# Substitutions in a minibinder against a thioesterase superfamily protein

## The starting design

The starting design is a 72-residue minibinder that lays its β-sheet against a thioesterase superfamily protein from Sphingobacteriaceae. All structures and effects described here are computed predictions for the interface, not measurements.

Target sequence: MAPNIANFKYFTPIHIRFSDMDAFGHVNNAVYLTYFEIARGDYWRHIIQWDWDEMGIILGRSEIDYKKPITLDDEIKCYVRTSRVGNSSFDVEYILMRVKDEKEEVCTTGKTVCISYDYKAGKSSPIPKAQRKRMIDYDEPKLIMNS

Starting binder sequence: RRRDYRVVFPSSVRGADREELIERVADRLERLKDPYRYSADFEFGGRRFRAWAYEYRGEPRLSIRLVEELPR

Co-folded model of the target and the binder:
Amino acid sequence: MAPNIANFKYFTPIHIRFSDMDAFGHVNNAVYLTYFEIARGDYWRHIIQWDWDEMGIILGRSEIDYKKPITLDDEIKCYVRTSRVGNSSFDVEYILMRVKDEKEEVCTTGKTVCISYDYKAGKSSPIPKAQRKRMIDYDEPKLIMNS
Amino acid sequence: RRRDYRVVFPSSVRGADREELIERVADRLERLKDPYRYSADFEFGGRRFRAWAYEYRGEPRLSIRLVEELPR
Repeated sequence: MAPNIANFKYFTPIHIRFSDMDAFGHVNNAVYLTYFEIARGDYWRHIIQWDWDEMGIILGRSEIDYKKPITLDDEIKCYVRTSRVGNSSFDVEYILMRVKDEKEEVCTTGKTVCISYDYKAGKSSPIPKAQRKRMIDYDEPKLIMNS
Repeated sequence: RRRDYRVVFPSSVRGADREELIERVADRLERLKDPYRYSADFEFGGRRFRAWAYEYRGEPRLSIRLVEELPR
């Protein structure tokens, strides 16, 4: 099921680099993960205000649906939201939108499964209360009672 | 009075409604401390829209998206 763009409130413009291109003139499939990371980092810094001194995050899974290739001349926005929140885990969803002729089209959708992680203890740990509240207030994610 | 924005419109908004929509959006975004970090939602013509200011290659841009149709 494709993410609904109407649920997204945040995006980061993505700078497409020449070095991102493969031999066919398209963004290399692996580089899309870097675009997600850029937008996710911006979002965590400014909206969620994740405190890296208090808690870490590790990724458990990444999913990407490549709908339309991206090229060097494309104007791209990476929309990001928290879509699902459990006890220690949370999902981040992404849409890469191309702007062309004053319109937008979906090029890519994606999801990462993120896990709140205590690096000192070496284990998953509950999402800190302040960040959990900001995720819920900003994006109205699906809440999971026992994860 | 308003910045010259290159605007991305939803296809469902046409004609003179576009000009009024731009003015509503520009007024809302000018009041924000950080319009590049936060969107603004507003109602126009029985519909809810979401708007962003952003920059692309040094040029200011405005993005407007239809979020939902409101019941009558």

The binder's third strand presents R50, W52, Y54 and Y56 to a surface that includes target K9, F11, P13, E75, K77 and Y79. On its fourth strand, R61 and R65 form salt bridges with target E75 and E104, and S63 hydrogen-bonds to target K77 and E104. On the flanks, binder V8 and F9 meet target E102 to E104, while loop residues R37 and Y38 rest against target H46 and I47.

## R6W

R6W, in the binder's first strand, leaves predicted affinity about the same. Neither arginine nor tryptophan makes lasting contact with the target, which probably explains why so different a side chain matters so little. The substitution is not kept.

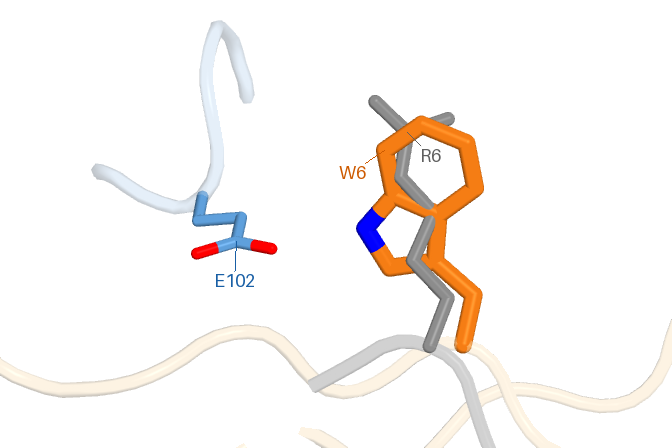
R6W is shown with target E102, with the old side chain in gray, the new one in orange and target residues in blue. The close-ups each come from a single predicted structure, whose polar contacts are dashed; the text follows the consensus of the predictions, so the two can differ.

## S39Y and Y56W

With S39Y and Y56W, the design is a better predicted binder. In the binder's loop, S39 only grazes target K9, whereas tyrosine lies against both K9 and target Y138. Its ring plausibly supplies surface that serine lacks. On the third strand, W56 rests against target E75 as the tyrosine did, and binder V8 gains contact with target V99. The two substitutions cannot be credited separately here, and both are carried forward.

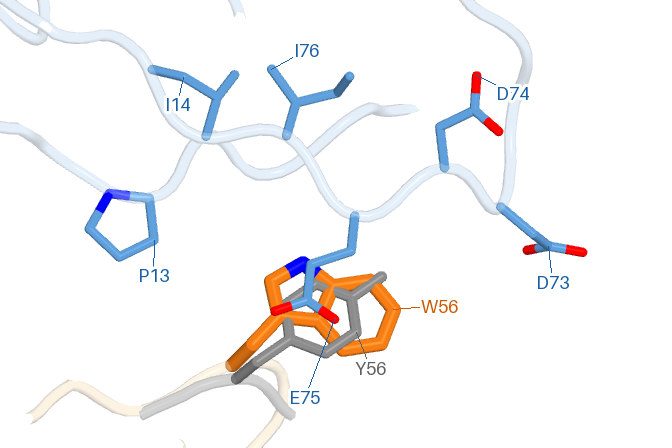
Y56W is shown with target P13, I14 and D73 to I76.

## V7D and F9L

The predicted effect of V7D with F9L is negative. Binder position 7, in the first strand, only brushes target E102 as either residue. In the following loop, the backbone hydrogen bond from binder F9 to the E102 backbone disappears with leucine, although binder W56 gains contact with target I14. The lost bond may be responsible, as may an added negative charge near a glutamate. Neither substitution is kept.

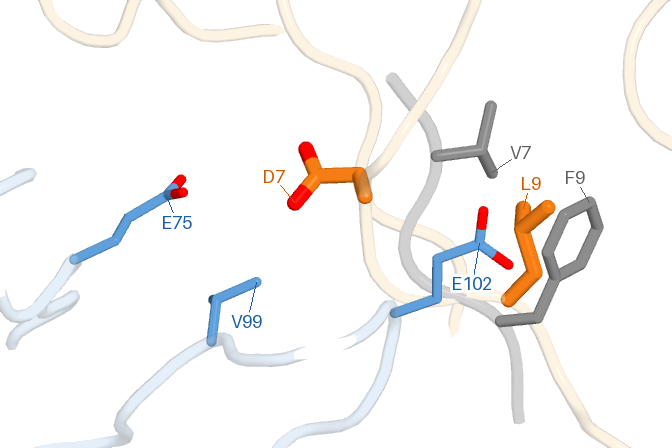
V7D and F9L are shown with target E75, V99 and E102.

## W52P

W52P is predicted to bind much worse than the best design so far. Binder W52, in the third strand, hydrogen-bonds to the backbone of target K9 and nestles against K9, F11 and Y79. The proline design has no reliable placement on the target, so its contacts are unknown. Proline removes the large ring and fits poorly within a β-strand, so both interface and fold may suffer. W52 stays.

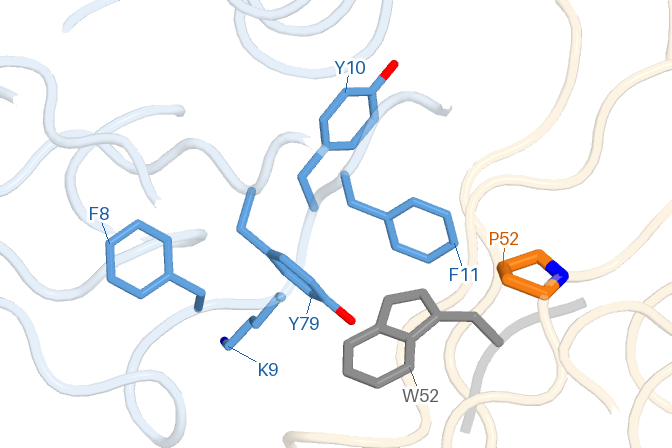
W52P is shown with target F8 to F11 and Y79.

## V8L and R50H

Combining V8L and R50H gives a far poorer predicted binder. Binder V8, in the first strand, contacts target V99, K103 and E104. Binder R50, in the third, lies along target K9 and hydrogen-bonds to the backbone of target A6 and F8. Histidine is probably too short for those bonds, and leucine branches differently from valine, but the new complex is too uncertain to show which matters. Both are discarded.

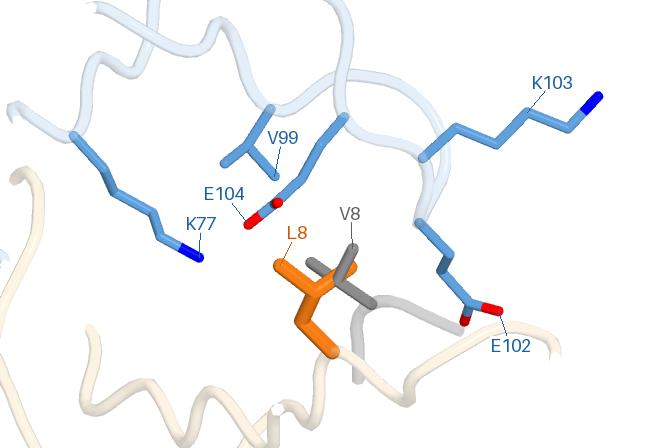
V8L is shown with target K77, V99 and E102 to E104.

## S63N

Predicted affinity is much lower with S63N. Binder S63, in the fourth strand, hydrogen-bonds to target K77 and E104, and no dependable binding arrangement emerges with asparagine. Since asparagine can also form hydrogen bonds, the likely difficulty is its larger size or different geometry. Serine is retained.

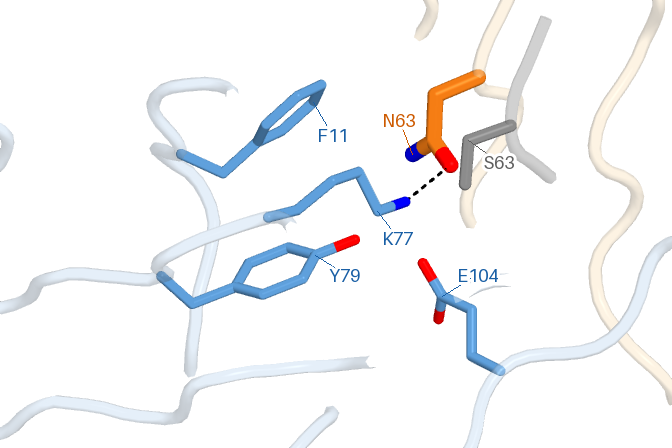
S63N is shown with target F11, K77, Y79 and E104.

## V8R and R37Q

The design with V8R and R37Q is expected to be a much weaker binder. It replaces the compact valine beside target V99, K103 and E104 with a long, charged side chain, and it removes the charge from the loop residue touching target H46. The binder's position becomes uncertain, leaving neither substitution identifiable as the cause. Both are dropped.

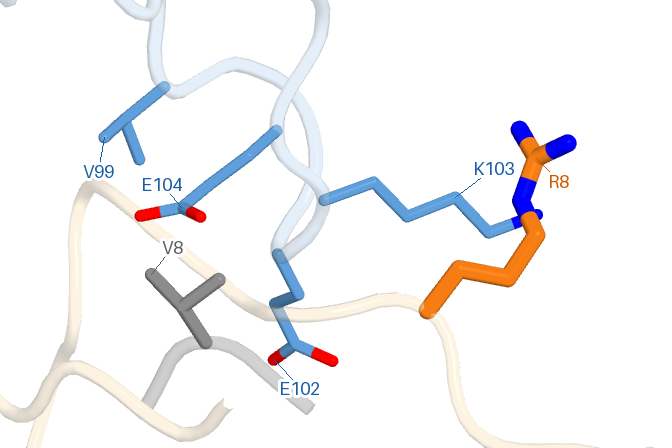
V8R is shown with target V99 and E102 to E104, with the variant laid onto the earlier design's pose.

## Y38P

Y38P, in the binder's loop, has a positive predicted effect. In the best design so far, Y38 no longer holds a consistent target contact, whereas proline sits against target Y10 and I47. Its neighbors also rearrange: binder P35 and Y36 meet target H46, and Y36 reaches target Q49. Binder R37 leaves H46, and S63 loses its bond to target E104.

Proline restricts the backbone and may hold the loop in a shape that suits this largely nonpolar patch. Y38P is carried forward.

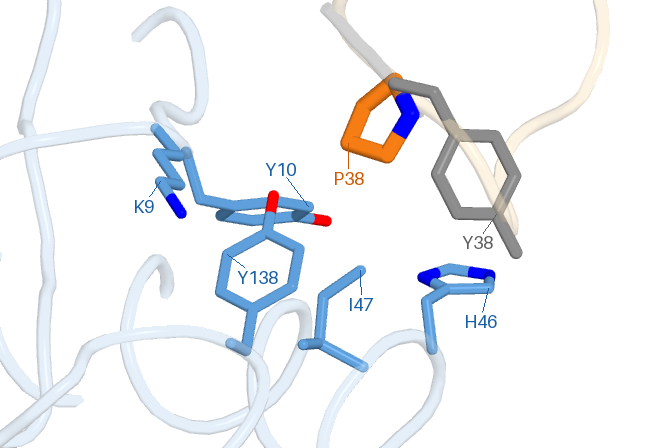
Y38P is shown with target K9, Y10, H46, I47 and Y138.

## V8I and A26L

Adding V8I and A26L raises predicted affinity. Binder I8 keeps valine's contacts with target V99, K103 and E104 but not one with E102, and binder Y36 loses touch with target Q49. Position 26, in the binder's first helix, has no regular target contact as alanine or leucine.

The contacts do not explain the gain. Isoleucine preserves valine's strand-favoring β-branch, and leucine could stabilize the helix, but neither is tested alone. Both join the best design so far.

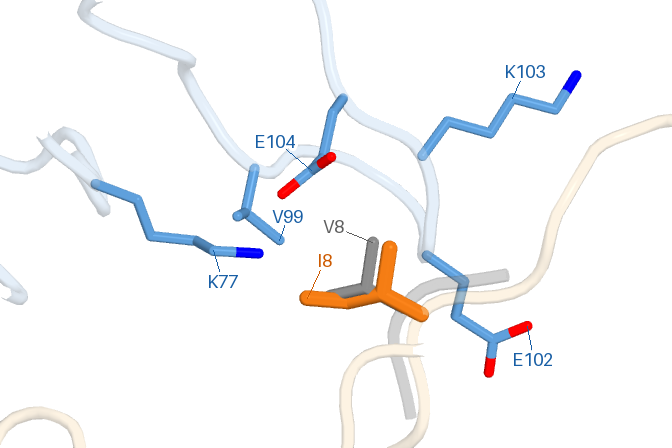
V8I is shown with target K77, V99 and E102 to E104.

## R50M and R65Q

Together, R50M and R65Q have a strongly negative predicted effect. Binder R50 now lies against target K9 with their positive charges close together, while binder R65 touches target I5 and forms a salt bridge with E104. The new design cannot be placed with confidence. Methionine would remove the repulsion, but glutamine cannot form the salt bridge, and that loss may outweigh any relief. Both arginines stay.

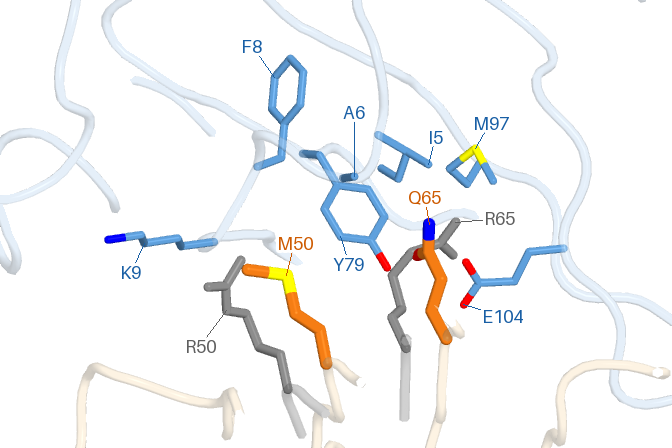
R50M and R65Q are shown with target I5, A6, F8, K9, Y79, M97 and E104.

## I8W and R61Y

The pairing of I8W and R61Y is predicted to bind far worse. Tryptophan may be too bulky for the place binder I8 occupies beside target V99, K103 and E104. Tyrosine, on the fourth strand, cannot replace the salt bridge from binder R61 to target E75. With no trustworthy model of the complex, either explanation remains possible, and neither substitution is kept.

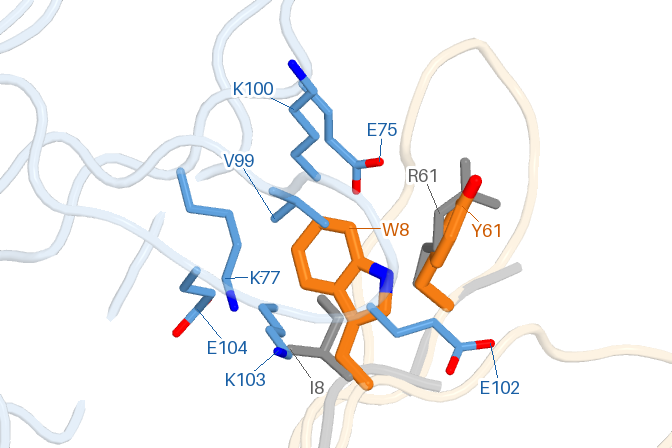
I8W and R61Y are shown with target E75, K77, V99, K100 and E102 to E104, with the variant laid onto the earlier design's pose.

## Y39N

Y39N makes the design a much poorer predicted binder. Where binder Y39 lies against target K9 and Y138, asparagine only skims them. Binder P35 also loses target H46, and P38 loses target Y10 and I47. Binder R37 gains a hydrogen bond to the target F11 backbone, contact with P13 and a salt bridge with D42, but these do not compensate.

The tyrosine ring therefore appears to help seat the whole loop, consistent with the marginal contact that serine made here. Y39 is retained.

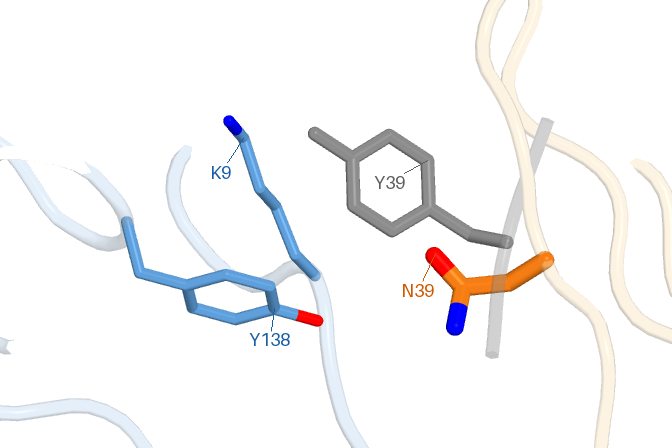
Y39N is shown with target K9 and Y138.

## Y36F and P38M

With Y36F and P38M, predicted affinity is far lower. Neither new loop residue stays in contact with the target, so the binder gives up the contacts of Y36 and P35 with target H46 and of P38 with target Y10 and I47. Binder R37 returns to H46, and binder Y39 and S63 gain hydrogen bonds to target K9 and E104, respectively. Flexible methionine may fail to hold the loop's shape, though the missing tyrosine hydroxyl could also contribute. Both substitutions are discarded.

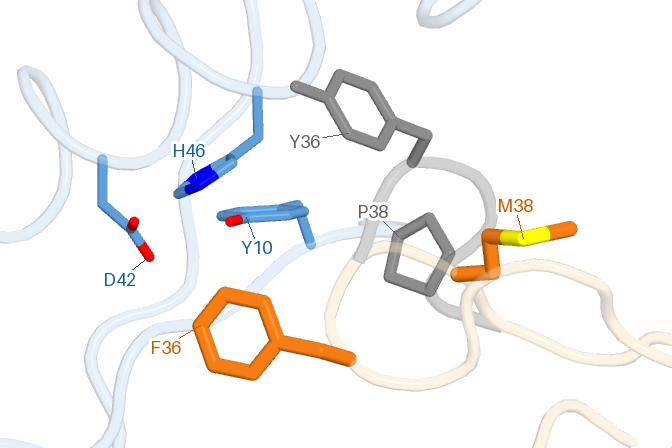
Y36F and P38M are shown with target Y10, D42 and H46, with the old binder laid onto the new pose.

## P38Y and W56Y

P38Y and W56Y restore two starting residues, and the result is expected to be a far weaker binder. Binder Y38 only brushes target H46 instead of meeting Y10 and I47, and binder P35 and Y36 lose H46. Binder R50 no longer brings its charge close to target K9, while position 56 contacts target E75 with either ring. Given the earlier result for Y38P alone, losing proline is the likelier cause. P38 and W56 remain.

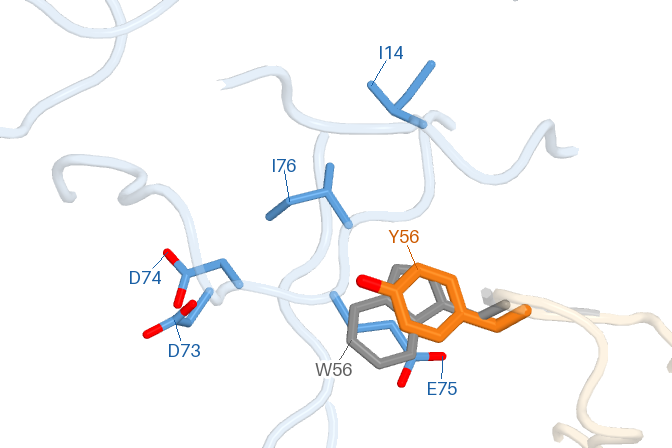
W56Y is shown with target I14 and D73 to I76.

## V7K and W52F

The predicted effect of V7K with W52F is strongly negative. Lysine loses binder V7's slight contact with target E102. Binder F52 still lies against target K9, F11 and Y79, but it lacks tryptophan's ring NH, and the hydrogen bond to the K9 backbone disappears.

The binder also shifts. Its I8 loses target V99 and E104, and P35 loses target H46, while S63 bonds to target E104 and R65 to the backbone of target I5 and F8. Tryptophan's hydrogen bond may help fix the binder's position, although V7K could share responsibility. Neither is kept.

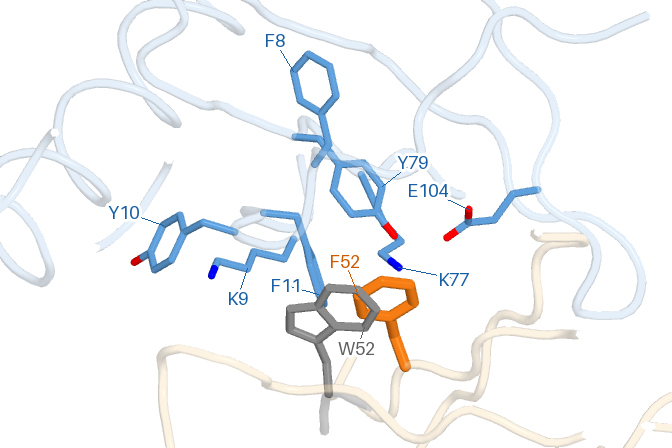
W52F is shown with target F8 to F11, K77, Y79 and E104.

## R65V

R65V is predicted to bind much worse. Binder R65 contacts target I5 and pairs with target E104, and with valine the complex has no credible arrangement. Valine suits a strand but lacks arginine's reach and charge. The result suggests that both may matter here, in keeping with the earlier design containing R65Q. Arginine stays.

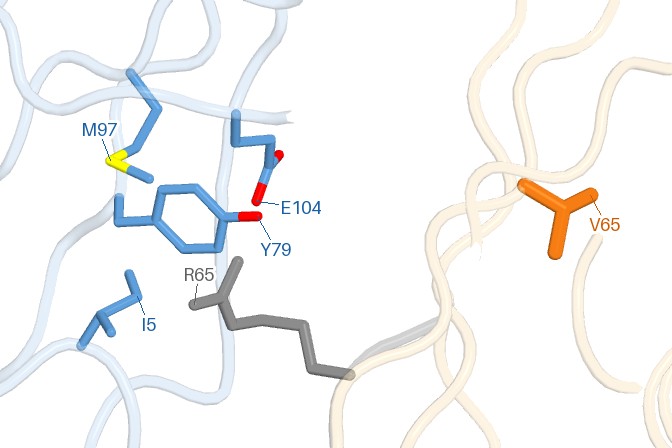
R65V is shown with target I5, Y79, M97 and E104, with the variant laid onto the earlier design's pose.

## The final design

The best design overall carries V8I, A26L, Y38P, S39Y and Y56W. It is predicted to bind far better than the starting design, with a confidently modeled interface that also includes a salt bridge from binder R18 to target E102.

Final binder sequence: RRRDYRVIFPSSVRGADREELIERVLDRLERLKDPYRPYADFEFGGRRFRAWAYEWRGEPRLSIRLVEELPR

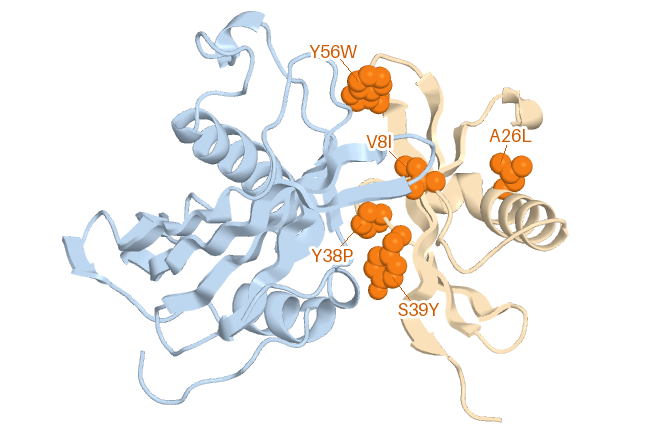
The final complex is shown with the target in pale blue, the binder in pale orange and the side chains that differ from the start as orange spheres.

## What the predictions favor

The predictions favor an aromatic center on the binder's sheet. W52 covers target K9, F11 and Y79 and donates a hydrogen bond to the K9 backbone. Beside it, Y54, which is never varied, meets target F11, P13, K77 and E75, and an aromatic residue at 56 also rests on E75.

Around this center, they favor a long, positive side chain at binder 65 for target E104 and a small hydroxyl at 63 for target K77. In the binder's loop, they favor proline at 38 against target Y10 and I47, and tyrosine at 39 against target K9 and Y138. Evidence from paired substitutions is less direct, but supports keeping binder F9, Y36, R50 and R61, with a compact, β-branched residue at 8 beside target V99.

The predictions argue against proline at binder 52, asparagine at 39 or 63, and removing the charge at 65. Leucine, arginine and tryptophan at 8 also warrant caution, though none is tested alone. New polar contacts do not make up for an unseated loop in any of these designs.